Target: Methyltransferase type 11 from Flavobacteriaceae, possibly a single domain of it: MDVTIYKTNVNNEHVAQQVITQLQAIIPDFMINFDLEDCDNILRLSGNRMVSDLVIQCLTSNGFECSEIV

Starting minibinder: SKEEKEHNKQILLAVLDVKNAMFSKVNALIESPGKFDKKLALRIVKEHRKIVEEIVKLSKDPKFRKMALENFERNENMILKKIEKKAKEQQ

In silico complex, binder last:
């Protein structure tokens, strides 16, 4: 199980839940959570394959910034 | 290298875990009834910064070390402002 970490500008719990719901529909096998107390609004994904392009496209299509940190 | 990227990922994860532990301890003090112990809150922040400084040294990549430490520093500055706000509310 690999963890991938993203910096985002999602700063609202309602929006974060909407994004999680959309991502869960695309990658249902991943654990997904936001750390909105973090100044970088950290998005963590836990799963077994590379999906960063999908994640970045999902957030940017919704008007949010998203970049993989590591 | 793949091994270096995985090593740096584990380092960043550790930095984030330390920051979350710091937030949990400081927020418990802020939310606690009674007089706010500002001195203890500041000491908790200082102690966690020392831990992060040691963790980032495990990376041989200076750009990564800078990024990881700067991530912690932004969160550190935010919790320091929260500490000051709480202290002013009780003066």
């Amino acid at each position: 199980m690999d963890v991938t970490i993203y910096k985002t500008n999602v700063n609202n719990e309602h929006v974060a839940q909407q994004v999680i719901t959309q991502l869960q529909a695309i990658i249902p096998d991943f654990m997904i959570n936001f750390d909105l107390e973090d100044c970088d609004n950290i998005l963590r994904l836990s799963g077994n394959r590379m999906v960063s392009d999908l994640v970045i496209q999902c957030l940017t299509s919704n008007g949010f910034e998203c970049s993989e940190i590591v | 290298s793949k091994e270096e990227k995985e090593h740096n990922k584990q380092i960043l994860l550790a930095v984030l875990d330390v920051k979350n532990a710091m937030f949990s301890k400081v927020n418990a003090l802020i939310e606690s009834p009674g007089k706010f112990d500002k001195k203890l809150a500041l000491r908790i922040v200082k102690e966690h910064r020392k831990i992060v400084e040691e963790i980032v040294k495990l990376s041989k990549d200076p750009k990564f070390r800078k990024m990881a430490l700067e991530n912690f520093e932004r969160n550190e500055n935010m919790i320091l402002k929260k500490i000051e706000k709480k202290a002013k509310e009780q003066q």

Every structure and binding outcome here comes from computation rather than from experimental measurement.

## Variant 1

L16P/F23S sharply decreases predicted affinity relative to the starting design. Both positions lie in the binder's first helix, where L16 rests against target I5 and R44, and F23 against target E37. The variant cannot be placed reliably on the target. Proline lacks the backbone NH that a helix needs, and serine gives up a broad aromatic surface, so either could be responsible.

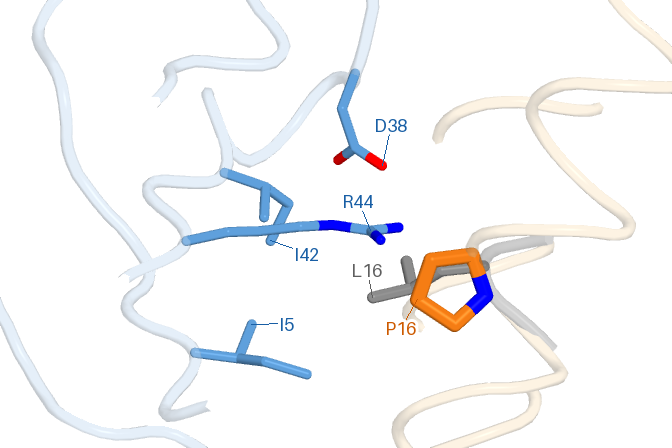
L16P, overlaid on the earlier pose near I5, D38, I42 and R44, with the old side chain gray, the new one orange and target residues blue. The close-ups each come from a single predicted structure, whose polar contacts are dashed; a bond that most other predictions lack is treated as absent in the text.

## Variant 2

With D17E/K19P, predicted affinity decreases steeply. In the starting design, still the current lead, D17 forms a salt bridge with target R44, and K19 pairs with target D35 and D38. The variant's binding mode is uncertain. Glutamate preserves the charge at 17, making proline the likelier culprit: it removes a positive charge and may distort helix 1.

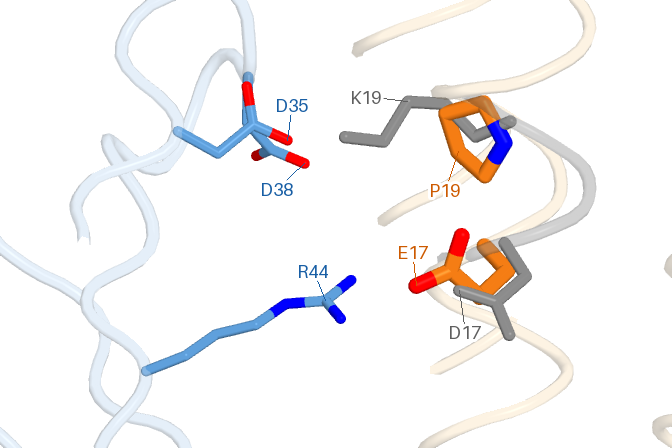
D17E/K19P, overlaid on the earlier pose beside target D35, D38 and R44.

## Variant 3

N27R/E70D increases predicted affinity, and this variant becomes the current lead. Binder N27, in helix 1, only grazes target E37, whereas the longer, positive arginine forms a salt bridge with it. Binder N20 also gains a hydrogen bond to target D35. Position 70, in helix 3, makes no lasting contact either way. The new polar contacts plausibly explain the gain, though neither substitution is tested alone.

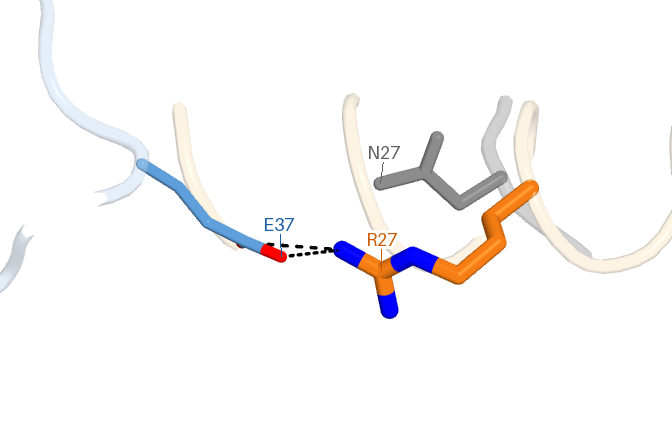
N27R beside target E37.

## Variant 4

L16Q/K19E brings a large decrease in predicted affinity. In the current lead, L16 sits against target I5 and I42, and K19 bridges D35 and D38. No dependable complex emerges for the variant. Glutamine is a poor partner for isoleucines, and glutamate would face aspartates of like charge, so both substitutions may contribute.

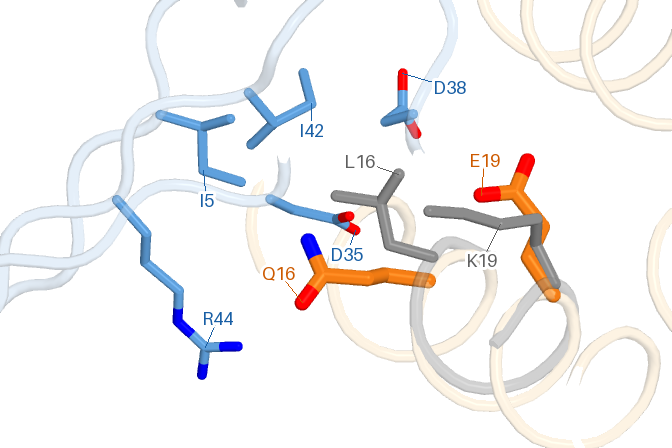
L16Q/K19E, overlaid on the earlier pose among target I5, D35, D38, I42 and R44.

## Variant 5

Predicted affinity is essentially unchanged by R27N/M67K, and the current lead stays. The restored asparagine hydrogen-bonds to target E37 in place of the salt bridge, while binder N20 loses its bond to D35. In helix 3, M67 lies against target I69, which lysine only brushes. A neutral polar partner for E37 thus appears workable, a reason not to credit the earlier gain to arginine's charge alone.

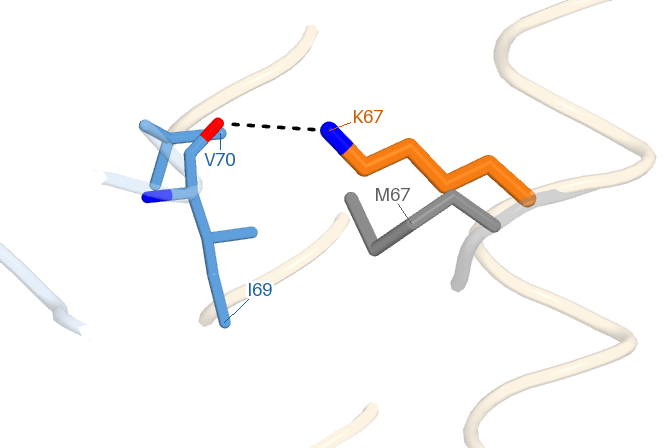
M67K near target I69 and V70.

## Variant 6

K19Q/F23I decreases predicted affinity markedly. The current lead uses K19 to engage target D35 and D38, and F23 to cover E37, while the variant finds no well-defined position. Glutamine can donate hydrogen bonds but cannot form salt bridges, and β-branched isoleucine lacks a flat ring. The effects of charge and shape cannot be separated here.

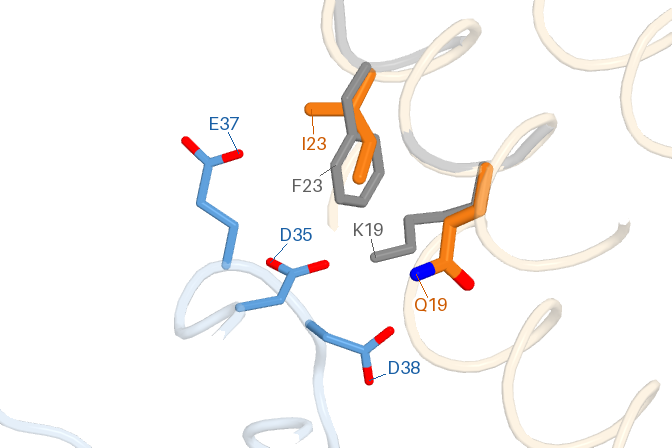
K19Q/F23I, overlaid on the earlier pose near target D35, E37 and D38.

## Variant 7

L13Q/M67I leaves predicted affinity about level, so neither substitution is kept. Binder L13, in helix 1, touches target V3 and I5, while glutamine retains only V3. Isoleucine at 67 loses most of methionine's contact with target I69. Since both contacts thin out at little cost, these positions probably play supporting roles.

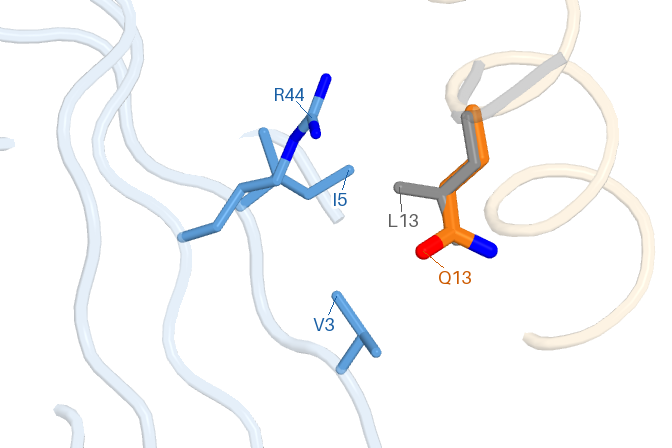
L13Q near target V3, I5 and R44.

## Variant 8

Predicted affinity decreases with K5L/R27V. Binder K5, early in helix 1, hardly reaches target V70, whereas R27 forms a salt bridge with E37. The variant's placement is unreliable, so its contacts are unknown. Unlike arginine or asparagine, valine cannot hydrogen-bond to a carboxylate through its side chain. That could explain the loss, although K5L may share in it.

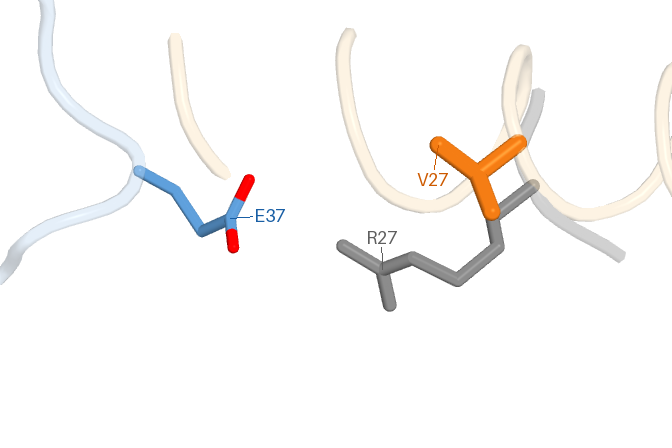
R27V beside target E37.

## Variant 9

L12F/D17E makes no appreciable difference to predicted affinity, and is not carried forward. Phenylalanine in helix 1 meets target I5 and I69, just as leucine does. Binder D17 only skims R44 in the current lead, and glutamate makes no persistent contact; N20 also loses its bond to target D35. Tolerance of D17E here strengthens the case against K19P in variant 2.

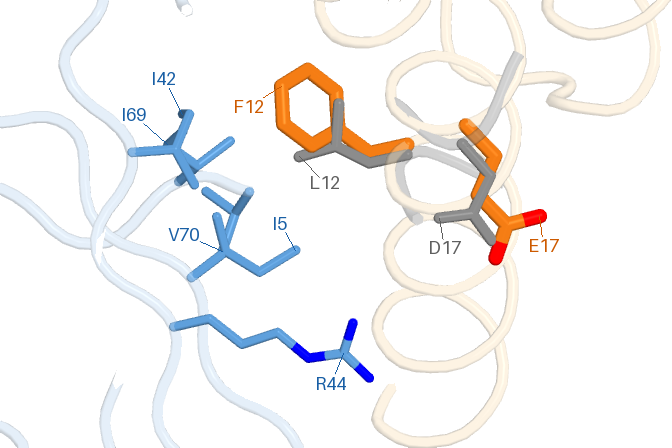
L12F/D17E near target I5, I42, R44, I69 and V70.

## Variant 10

L12F/K19A produces a severe decrease in predicted affinity. The current lead has L12 against target I5 and I69, and K19 paired with D35 and D38, but the variant has no trustworthy pose. Because L12F is tolerated in variant 9, suspicion falls on K19A. Alanine suits a helix well, so the likely problem is the loss of lysine's charge and reach.

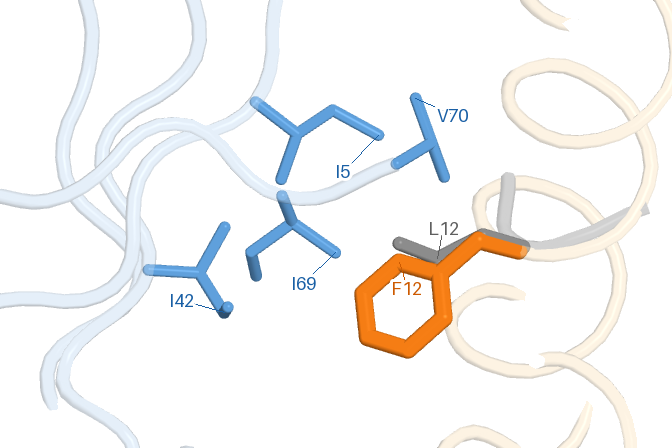
L12F, overlaid on the earlier pose near target I5, I42, I69 and V70.

## Variant 11

Predicted affinity increases with V52A/N71H, and both substitutions enter the current lead. In helix 3, N71 hydrogen-bonds to target D38 and D40. Histidine keeps the bond to D38 and lies against D40, so its ring may fit this acidic loop better while remaining polar. Position 52, in helix 2, has no regular target contact, though an indirect effect is possible.

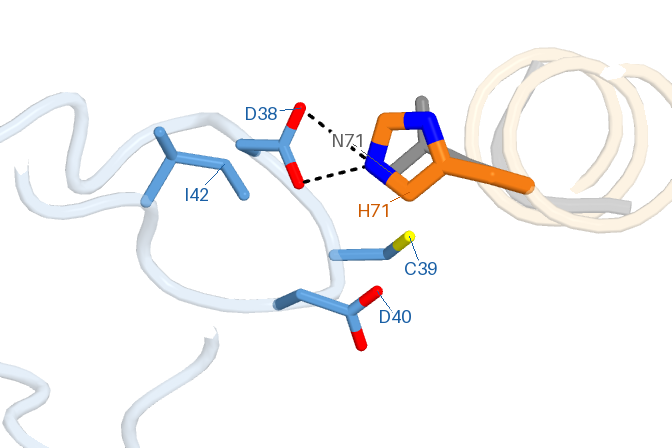
N71H beside target D38, C39, D40 and I42.

## Variant 12

F23W/M78F decreases predicted affinity. Tryptophan replaces the packing of binder F23 against target E37 with a hydrogen bond. In helix 3, M78 leans on target C39, a contact that phenylalanine fails to maintain. Flexible methionine may follow this loop better than a rigid ring, and the new hydrogen bond does not rescue the pair.

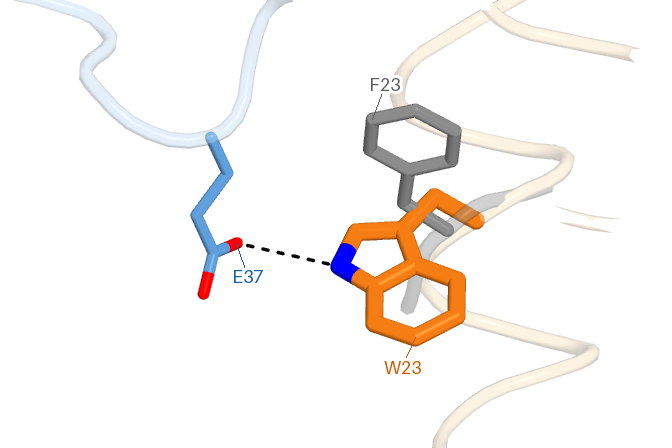
F23W beside target E37.

## Variant 13

For L16E/F64R, the decrease in predicted affinity is large. Binder L16 lightly touches target I5, D38 and R44, while glutamate puts a negative charge close to D35 and D38. In helix 3, arginine turns the slight contact of F64 with target V70 into packing and a hydrogen bond to its backbone. However, binder K9 and L12 lose V70, and M67 loses I69. Charge repulsion and disrupted packing probably outweigh the new bond.

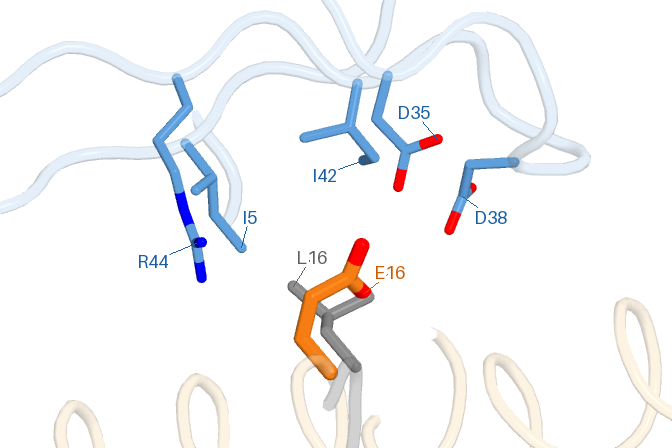
L16E among target I5, D35, D38, I42 and R44.

## Variant 14

L12F/L13P increases predicted affinity, giving a new current lead. Binder L12 contacts target I5 and V70, and the larger phenylalanine reaches I69 as well. Proline at 13 keeps V3 but gives up I5, and binder K9 loses both its packing and its backbone hydrogen bond with target V3. Wider hydrophobic coverage may help, but L12F brings no gain in variant 9 and proline usually strains a helix, so the contacts explain this result only partly.

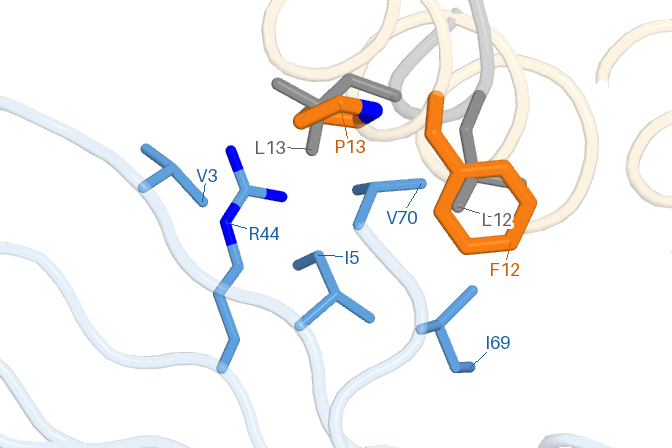
L12F/L13P near target V3, I5, R44, I69 and V70.

## Variant 15

With E3A/P13L, predicted affinity holds roughly steady, and the current lead is retained. Binder position 3 stays clear of the target. Leucine at 13 regains target I5, and K9 recovers its hydrogen bond to the V3 backbone. In exchange, binder F12 loses I5, D17 its salt bridge with R44, and N20 its bond to D35. These shifts may cancel, and proline does not appear essential.

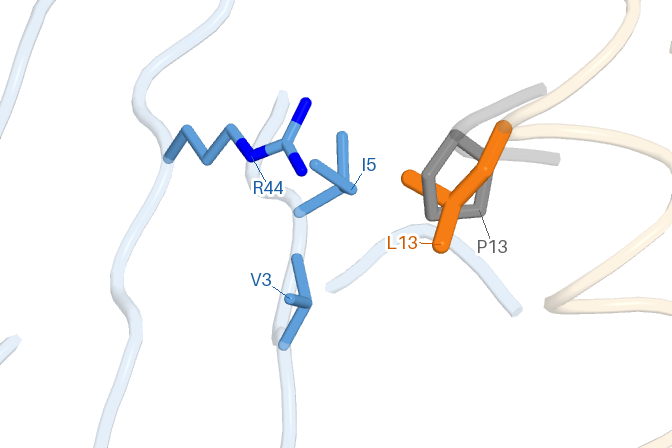
P13L near target V3, I5 and R44.

## Variant 16

F12K/M67Y greatly decreases predicted affinity. Binder F12 spans target I5, I69 and V70. Lysine keeps I5 and I69 and hydrogen-bonds to the I69 backbone, but loses V70, as does binder K9. Tyrosine at 67 contacts I69 as methionine does. Given the earlier tolerance at 67, a charge on this hydrophobic patch is the likelier cause, though tyrosine's bulk could also matter.

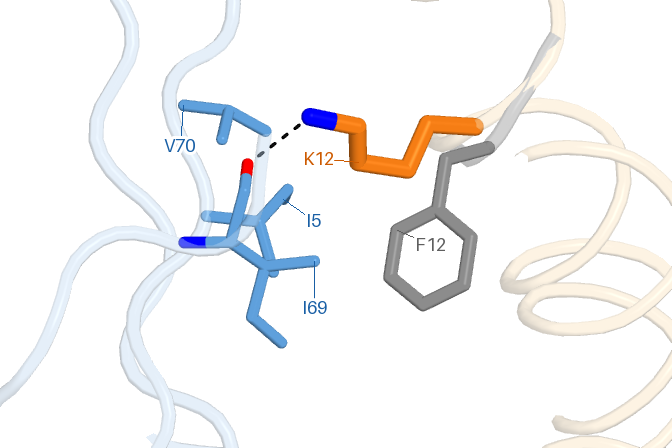
F12K against target I5, I69 and V70.

## Variant 17

Predicted affinity decreases substantially with K9I/H71I, and the current lead stands. Binder K9 rests on target V70, while H71 hydrogen-bonds to D38 and lies against D40. The variant's docking is uncertain. Isoleucine at 71 cannot supply the bond that both asparagine and histidine make, and at 9 it shortens the side chain's reach. Either could account for the loss.

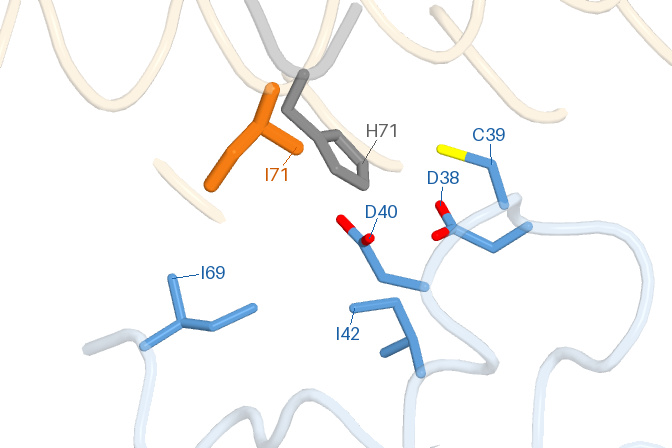
H71I, overlaid on the earlier pose near target D38, C39, D40, I42 and I69.

## What the target wants

The best design overall is variant 14, which carries L12F/L13P/N27R/V52A/E70D/N71H. Its interface is modelled with confidence, and its predicted affinity is far above that of the starting design.

Final sequence: SKEEKEHNKQIFPAVLDVKNAMFSKVRALIESPGKFDKKLALRIVKEHRKIAEEIVKLSKDPKFRKMALDHFERNENMILKKIEKKAKEQQ

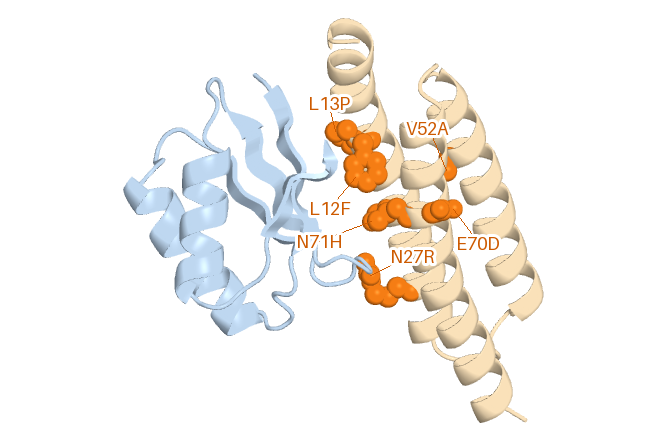
The final complex, with the target pale blue, the binder pale orange and side chains that differ from the start as orange spheres.

The predictions favor a binder whose first and third helices serve two different surfaces. On the target's strands, I5, I69 and V70 prefer hydrophobic partners: phenylalanine or leucine at binder position 12, and leucine at 16. Binder K9, F64 and M67 surround this patch, and D17 can pair with target R44. Positions 13 and 67 accept more varied side chains.

The acidic stretch of target D35, E37, D38 and D40 calls for positive charges and hydrogen-bond donors. Lysine at binder position 19 has the strongest support, since every variant replacing it shows a large predicted loss, though always alongside another substitution. Arginine or asparagine suits 27, and histidine or asparagine suits 71, with arginine and histidine present in the best design. Binder N20, R74 and N75 add polar contacts but are never varied. The predictions also favor keeping F23 against target E37 and M78 against C39.

The substitutions to avoid, judging from these paired changes, are acids at 16 or 19, proline at either of those positions, charged or polar replacements for L16, lysine at 12, and aliphatic side chains at 27 or 71. An added hydrogen bond is not enough to raise predicted affinity when nearby packing is lost.